# Antibody side chains at the surface of L-rhamnose mutarotase

The target is L-rhamnose mutarotase from the Terrabacteria group, an enzyme that interconverts the anomers of rhamnose. The site combines a helical stretch, hydrophobic strand residues and a loop rich in charged side chains.

Target sequence: MTQRSAFVLRVRPECVDEYVEAHREVWPEMLEALKGAGIRNYTIFRAGSEMFGYFEADDLDAAERYLSQQEICTRWQDAMARLLEERVPDGGPPPLLEVFRLE

Starting antibody Fv: VH: EVQLVQSGAEVKKPGESLKISCKGSGYDFTEGYIAWVRQMPGKGLEWMGMIRPSDSKTRYSPSFQGQVTISADKSITTAYLQWSSLKASDTAMYYCARMLSNWQGRLDYWGQGTLVTVSS VL: DIVMTQTPLSSPVTLGQPASISCRSSQSVRRYLFSNELSWLQQRPGQPPRLLIYKVPSRISGVPDRFSGSGAGTDFTLKISRVEAEDVGVYYCMQGAKTPYTFGGGTKVEIK

Structures and effects on binding alike come from computation, not experiment. H: and L: mark the antibody's heavy and light chains, and target residues have no prefix. Numbering is sequential along each chain. Each step is compared with the baseline, the best design up to that point.

## Step 1: L:Leu33, L:Lys98 and L:Thr99

We change L:leucine 33 to aspartate, L:lysine 98 to tyrosine and L:threonine 99 to isoleucine. The originals touch Phe7, Asp90 and the Pro89 backbone, respectively. Computed binding goes down, and the starting design stays. The variant cannot be placed reliably. A charge beside Phe7 may be costly, but the three effects are inseparable.

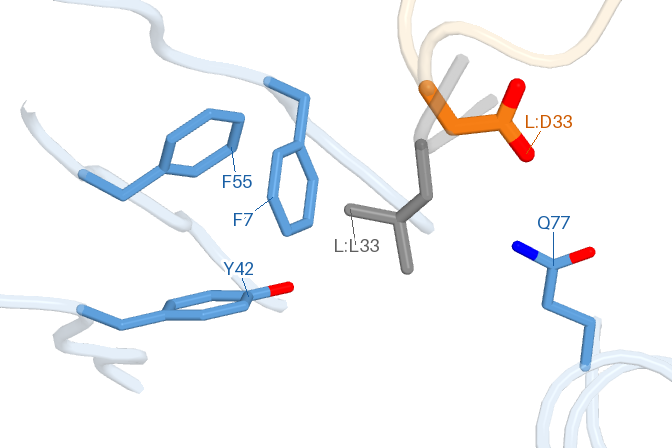
L:leucine 33 to aspartate near Phe7, Tyr42 and Phe55, with the old side chain gray, the new orange and target residues blue. These views use one predicted model apiece and draw its polar contacts as dashes; some don't hold up in repeat predictions, and the text doesn't count them.

## Step 2: L:Tyr32, L:Ser58 and L:Thr99

The replacements are L:tyrosine 32 to leucine, L:serine 58 to tyrosine and L:threonine 99 to tyrosine. L:Tyr32 rests against Phe7 and Leu9, while the serine hydrogen-bonds to Thr74 and the threonine to the Pro89 backbone. The set is predicted to be strongly deleterious and is dropped. Without a dependable structure, lost ring packing and hydrogen bonds are only plausible causes.

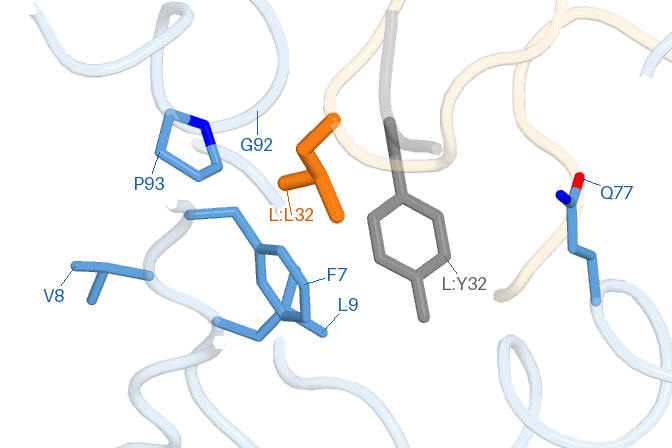
L:tyrosine 32 to leucine, overlaid on the baseline pose near Phe7, Leu9 and Pro93.

## Step 3: H:Asn102

We change H:asparagine 102 to isoleucine in CDR-H3. The asparagine lies against Glu86 and Arg87, hydrogen-bonding to the latter. Computed binding goes up sharply, and this becomes the baseline. Isoleucine keeps only the Glu86 contact, but H:Ser101 gains a hydrogen bond to Glu86, and H:Trp103 trades Arg87 for Ala81 and Val88. The benefit may come from better seating of the whole loop.

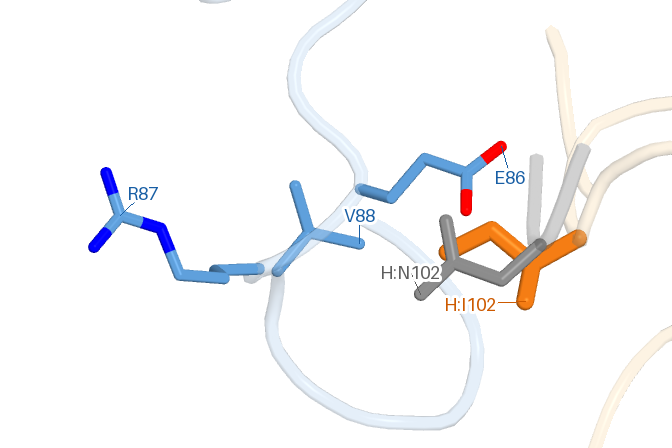
H:asparagine 102 to isoleucine beside Glu86, Arg87 and Val88.

## Step 4: L:Phe34

Changing L:phenylalanine 34 to methionine removes a CDR-L1 ring that meets Phe55, Glu64 and Leu67. This is predicted to diminish binding greatly, so phenylalanine stays. The new geometry is uncertain, but a flexible chain probably fills this space less well than a broad, rigid ring.

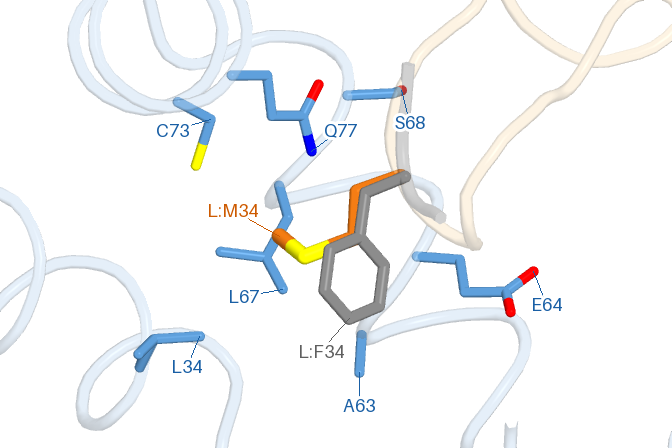
L:phenylalanine 34 to methionine, overlaid on the baseline pose near Ala63, Glu64 and Leu67.

## Step 5: H:Trp103

Next comes H:tryptophan 103 to valine. The tryptophan contacts Leu9, Ala81, Leu84 and Val88 and hydrogen-bonds to the Glu85 backbone. Computed binding goes down steeply, and the baseline holds. No trustworthy pose emerges, though valine presumably lacks the reach to cover this patch, and its side chain cannot donate a hydrogen bond.

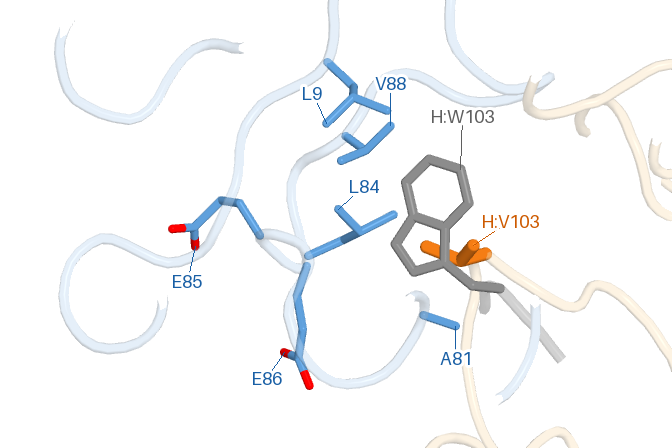
H:tryptophan 103 to valine among Leu9, Ala81, Leu84 and Glu85.

## Step 6: H:Arg106

We change H:arginine 106 to asparagine, where CDR-H3 forms a salt bridge with Asp78. The replacement is predicted to be highly deleterious and is discarded. Asparagine makes no lasting target contact. L:Tyr54 picks up a hydrogen bond to Asp78, apparently a poor substitute for the charge pair.

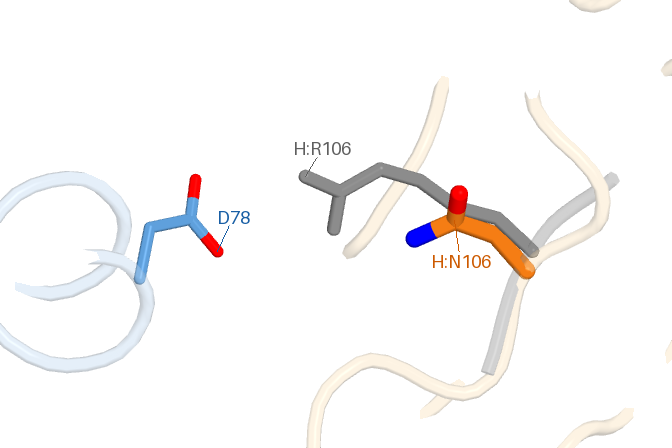
H:arginine 106 to asparagine beside Asp78.

## Step 7: L:Pro57

In CDR-L2, L:proline 57 to threonine alters a residue resting on Gln69. The change is predicted to be neutral, and proline is retained. Threonine only grazes Gln69. A backbone hydrogen bond from L:Gly71 to Gln69 disappears while one from H:Ile102 to Glu86 appears, perhaps an even trade.

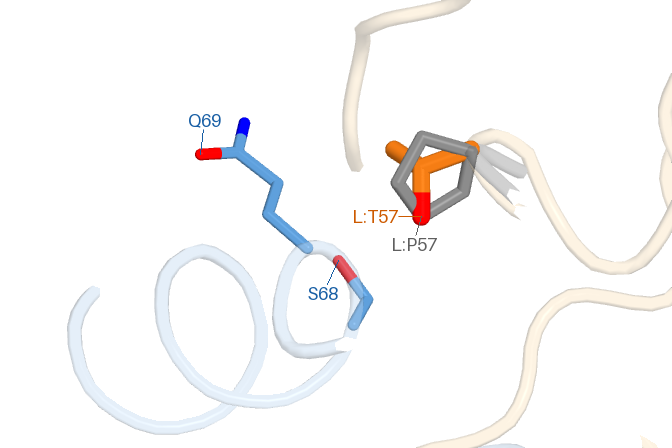
L:proline 57 to threonine beside Ser68 and Gln69.

## Step 8: H:Leu100, L:Ile60 and L:Ala97

This step combines H:leucine 100 to phenylalanine, L:isoleucine 60 to alanine and L:alanine 97 to leucine. H:Leu100 brushes Glu86, L:Ile60 has no persistent contact, and L:Ala97 just reaches Gly91. Together they are predicted to boost binding, and all are carried forward.

H:Phe100 now meets Arg82 and L:Leu97 settles against Gly91, while L:Ala60 stays clear of the target. Elsewhere, H:Glu31 gains a salt bridge to Arg12 and L:Tyr32 loses packing. Larger side chains may fill gaps at the rim, but no single replacement can take the credit.

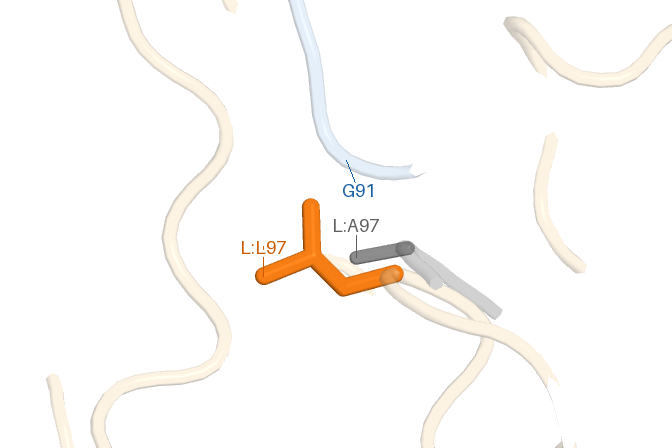
L:alanine 97 to leucine beside Gly91.

## Step 9: L:Tyr54

Changing L:tyrosine 54 to glycine removes a framework side chain that leans on Thr74. Computed binding goes down, so tyrosine remains. Glycine no longer engages the target, and added packing between L:Ser58 and Thr74 seems insufficient to replace the ring.

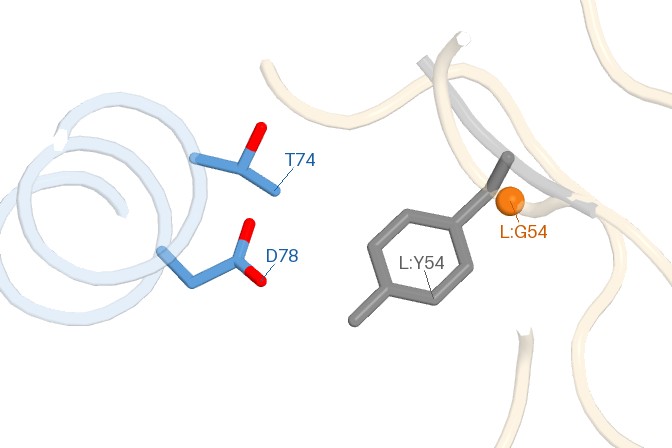
L:tyrosine 54 to glycine near Thr74 and Asp78.

## Step 10: L:Ser35

We change L:serine 35 to isoleucine, where CDR-L1 hydrogen-bonds to Gln77. This is predicted to be beneficial and joins the baseline. Isoleucine nestles against Cys73 and Gln77, and L:Tyr32 regains contact with Phe7 and Leu9. The added nonpolar packing probably outweighs the lost hydrogen bond.

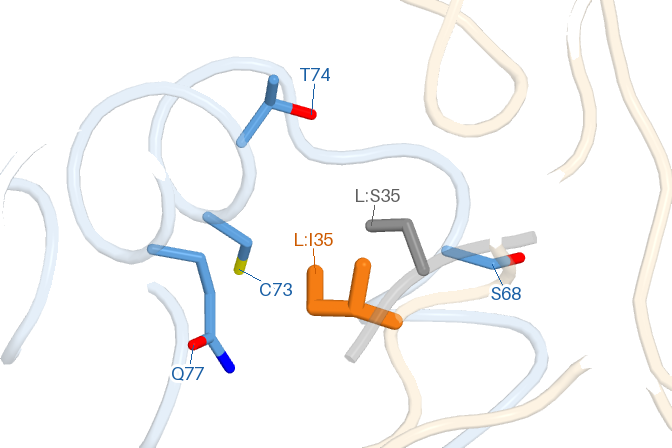
L:serine 35 to isoleucine near Cys73, Thr74 and Gln77.

## Step 11: H:Trp103

The replacement is H:tryptophan 103 to tyrosine. In this baseline, tryptophan touches Leu9, Ala81, Leu84, Gly92 and Pro93 and bonds to the Glu85 backbone. Computed binding goes down markedly, and tryptophan stays. Tyrosine preserves the Glu85 bond and the Ala81 and Leu84 contacts, and adds Gln77 and Glu86, but loses Leu9, Gly92 and Pro93. The breadth of the indole therefore seems to matter beyond aromaticity and hydrogen bonding.

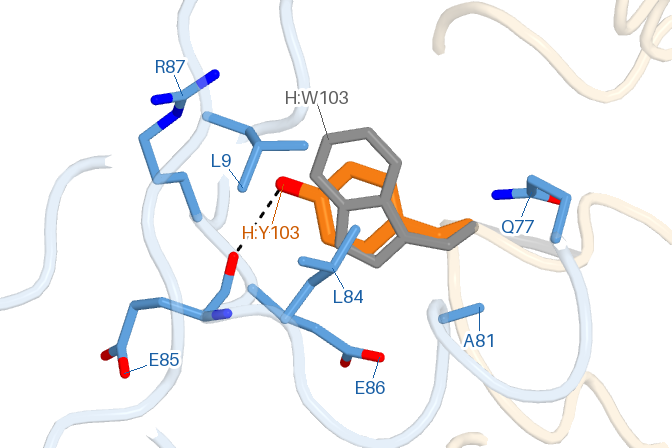
H:tryptophan 103 to tyrosine among Leu9, Ala81, Leu84 and Glu85.

## Step 12: H:Trp103

With H:tryptophan 103 to isoleucine, an aliphatic side chain faces the same nonpolar patch and Glu85 backbone. It is predicted to diminish binding severely and is set aside. Isoleucine touches Ala81, Leu84 and Glu86 but misses Leu9, Gly92, Pro93 and the hydrogen bond. As with valine, hydrophobicity without reach appears inadequate.

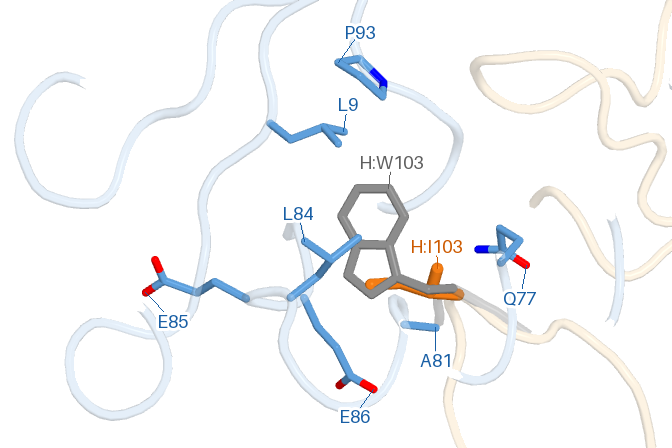
H:tryptophan 103 to isoleucine among Leu9, Ala81, Leu84 and Pro93.

## Step 13: H:Gln104

We change H:glutamine 104 to lysine. Glutamine lies against Asp78 and Ala81 and hydrogen-bonds to the Asp78 backbone. Lysine is predicted to be strongly deleterious and is not kept. Its placement is unresolved. Possibly the amide fits better than another positive charge, since H:Arg106 already pairs with Asp78.

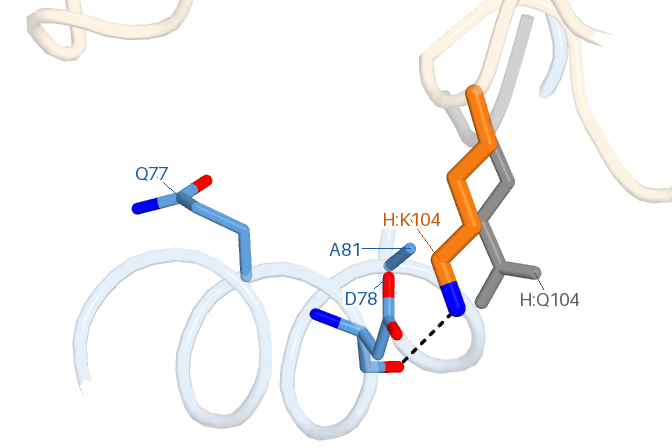
H:glutamine 104 to lysine near Gln77, Asp78 and Ala81.

## Step 14: L:Leu33, L:Ser58 and L:Leu97

Here we combine L:leucine 33 to phenylalanine, L:serine 58 to alanine and L:leucine 97 to valine. L:Leu33 sits among Phe7, Tyr42 and Phe55, the serine hydrogen-bonds to Thr74, and L:Leu97 covers Gly91. Computed binding goes down, leaving the baseline unchanged.

L:Phe33 keeps Phe55 but exchanges Phe7 and Tyr42 for Leu67. Alanine touches Glu71 and Thr74 without the hydrogen bond, and valine only skims Asp90 and Gly91. Any of these shifts could contribute.

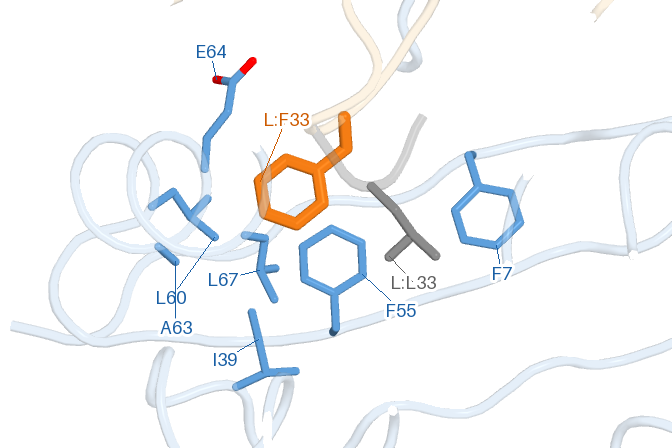
L:leucine 33 to phenylalanine near Phe7, Phe55 and Leu67.

## Step 15: H:Asp55

In CDR-H2, H:aspartate 55 to threonine replaces a salt-bridge partner of Arg87. Computed binding is essentially unchanged, and aspartate stays. Threonine makes no stable contact, but H:Arg52 gains a salt bridge with Glu86, which may compensate.

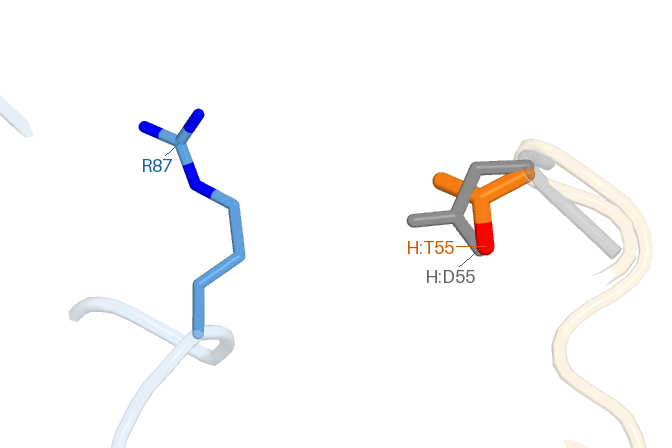
H:aspartate 55 to threonine beside Arg87.

## Step 16: H:Ser101

We change H:serine 101 to glycine, where CDR-H3 hydrogen-bonds to Glu86. This is predicted to diminish binding greatly, so serine is retained. Glycine hardly reaches Glu86, and the hydrogen bonds from H:Gln104 to the Asp78 backbone and from L:Tyr32 to Gln77 also go. A more flexible loop may compound the loss of the hydroxyl.

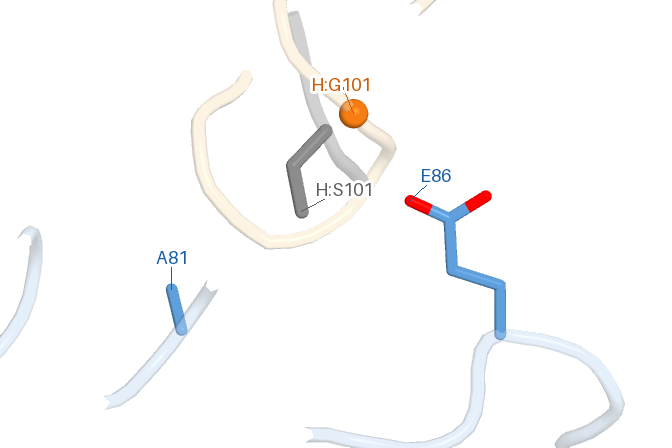
H:serine 101 to glycine near Ala81 and Glu86.

## The resulting design and the target's preferences

The best design is that of step 10, predicted to bind far better than the start, with a confidently modelled interface. It carries H:Ile102 from step 3, H:Phe100, L:Ala60 and L:Leu97 from step 8, and L:Ile35.

Final sequence: VH: EVQLVQSGAEVKKPGESLKISCKGSGYDFTEGYIAWVRQMPGKGLEWMGMIRPSDSKTRYSPSFQGQVTISADKSITTAYLQWSSLKASDTAMYYCARMFSIWQGRLDYWGQGTLVTVSS VL: DIVMTQTPLSSPVTLGQPASISCRSSQSVRRYLFINELSWLQQRPGQPPRLLIYKVPSRASGVPDRFSGSGAGTDFTLKISRVEAEDVGVYYCMQGLKTPYTFGGGTKVEIK

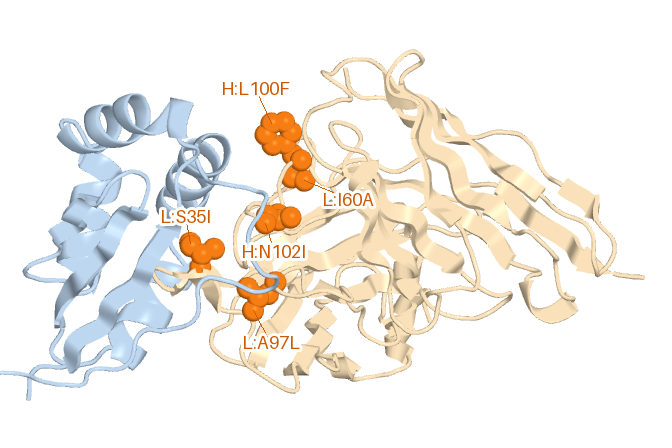
The whole final complex, with the target pale blue, the binder pale orange and side chains that differ from the start as orange spheres.

The predictions favor an interface carried by CDR-H3 and CDR-L1, each with a large aromatic anchor: H:Trp103 across Leu9, Ala81 and Leu84, and L:Phe34 against Phe55 and the neighboring helix. Around these they favor specific polar partners, namely a hydroxyl at H:101 for Glu86, an amide at H:104 for the Asp78 backbone and arginine at H:106 for the Asp78 carboxylate. Isoleucine is preferred to the original polar residues at H:102 and L:35, and tyrosine to glycine at L:54. Larger hydrophobic residues at H:100 and L:97 have support only as part of a group, while L:57 and H:55 tolerate threonine.

The predictions argue against shrinking either anchor, removing those polar partners or putting lysine at H:104. They also suggest caution in altering L:Tyr32, L:Leu33, L:Ser58 and L:Thr99, although that evidence comes only from combined replacements.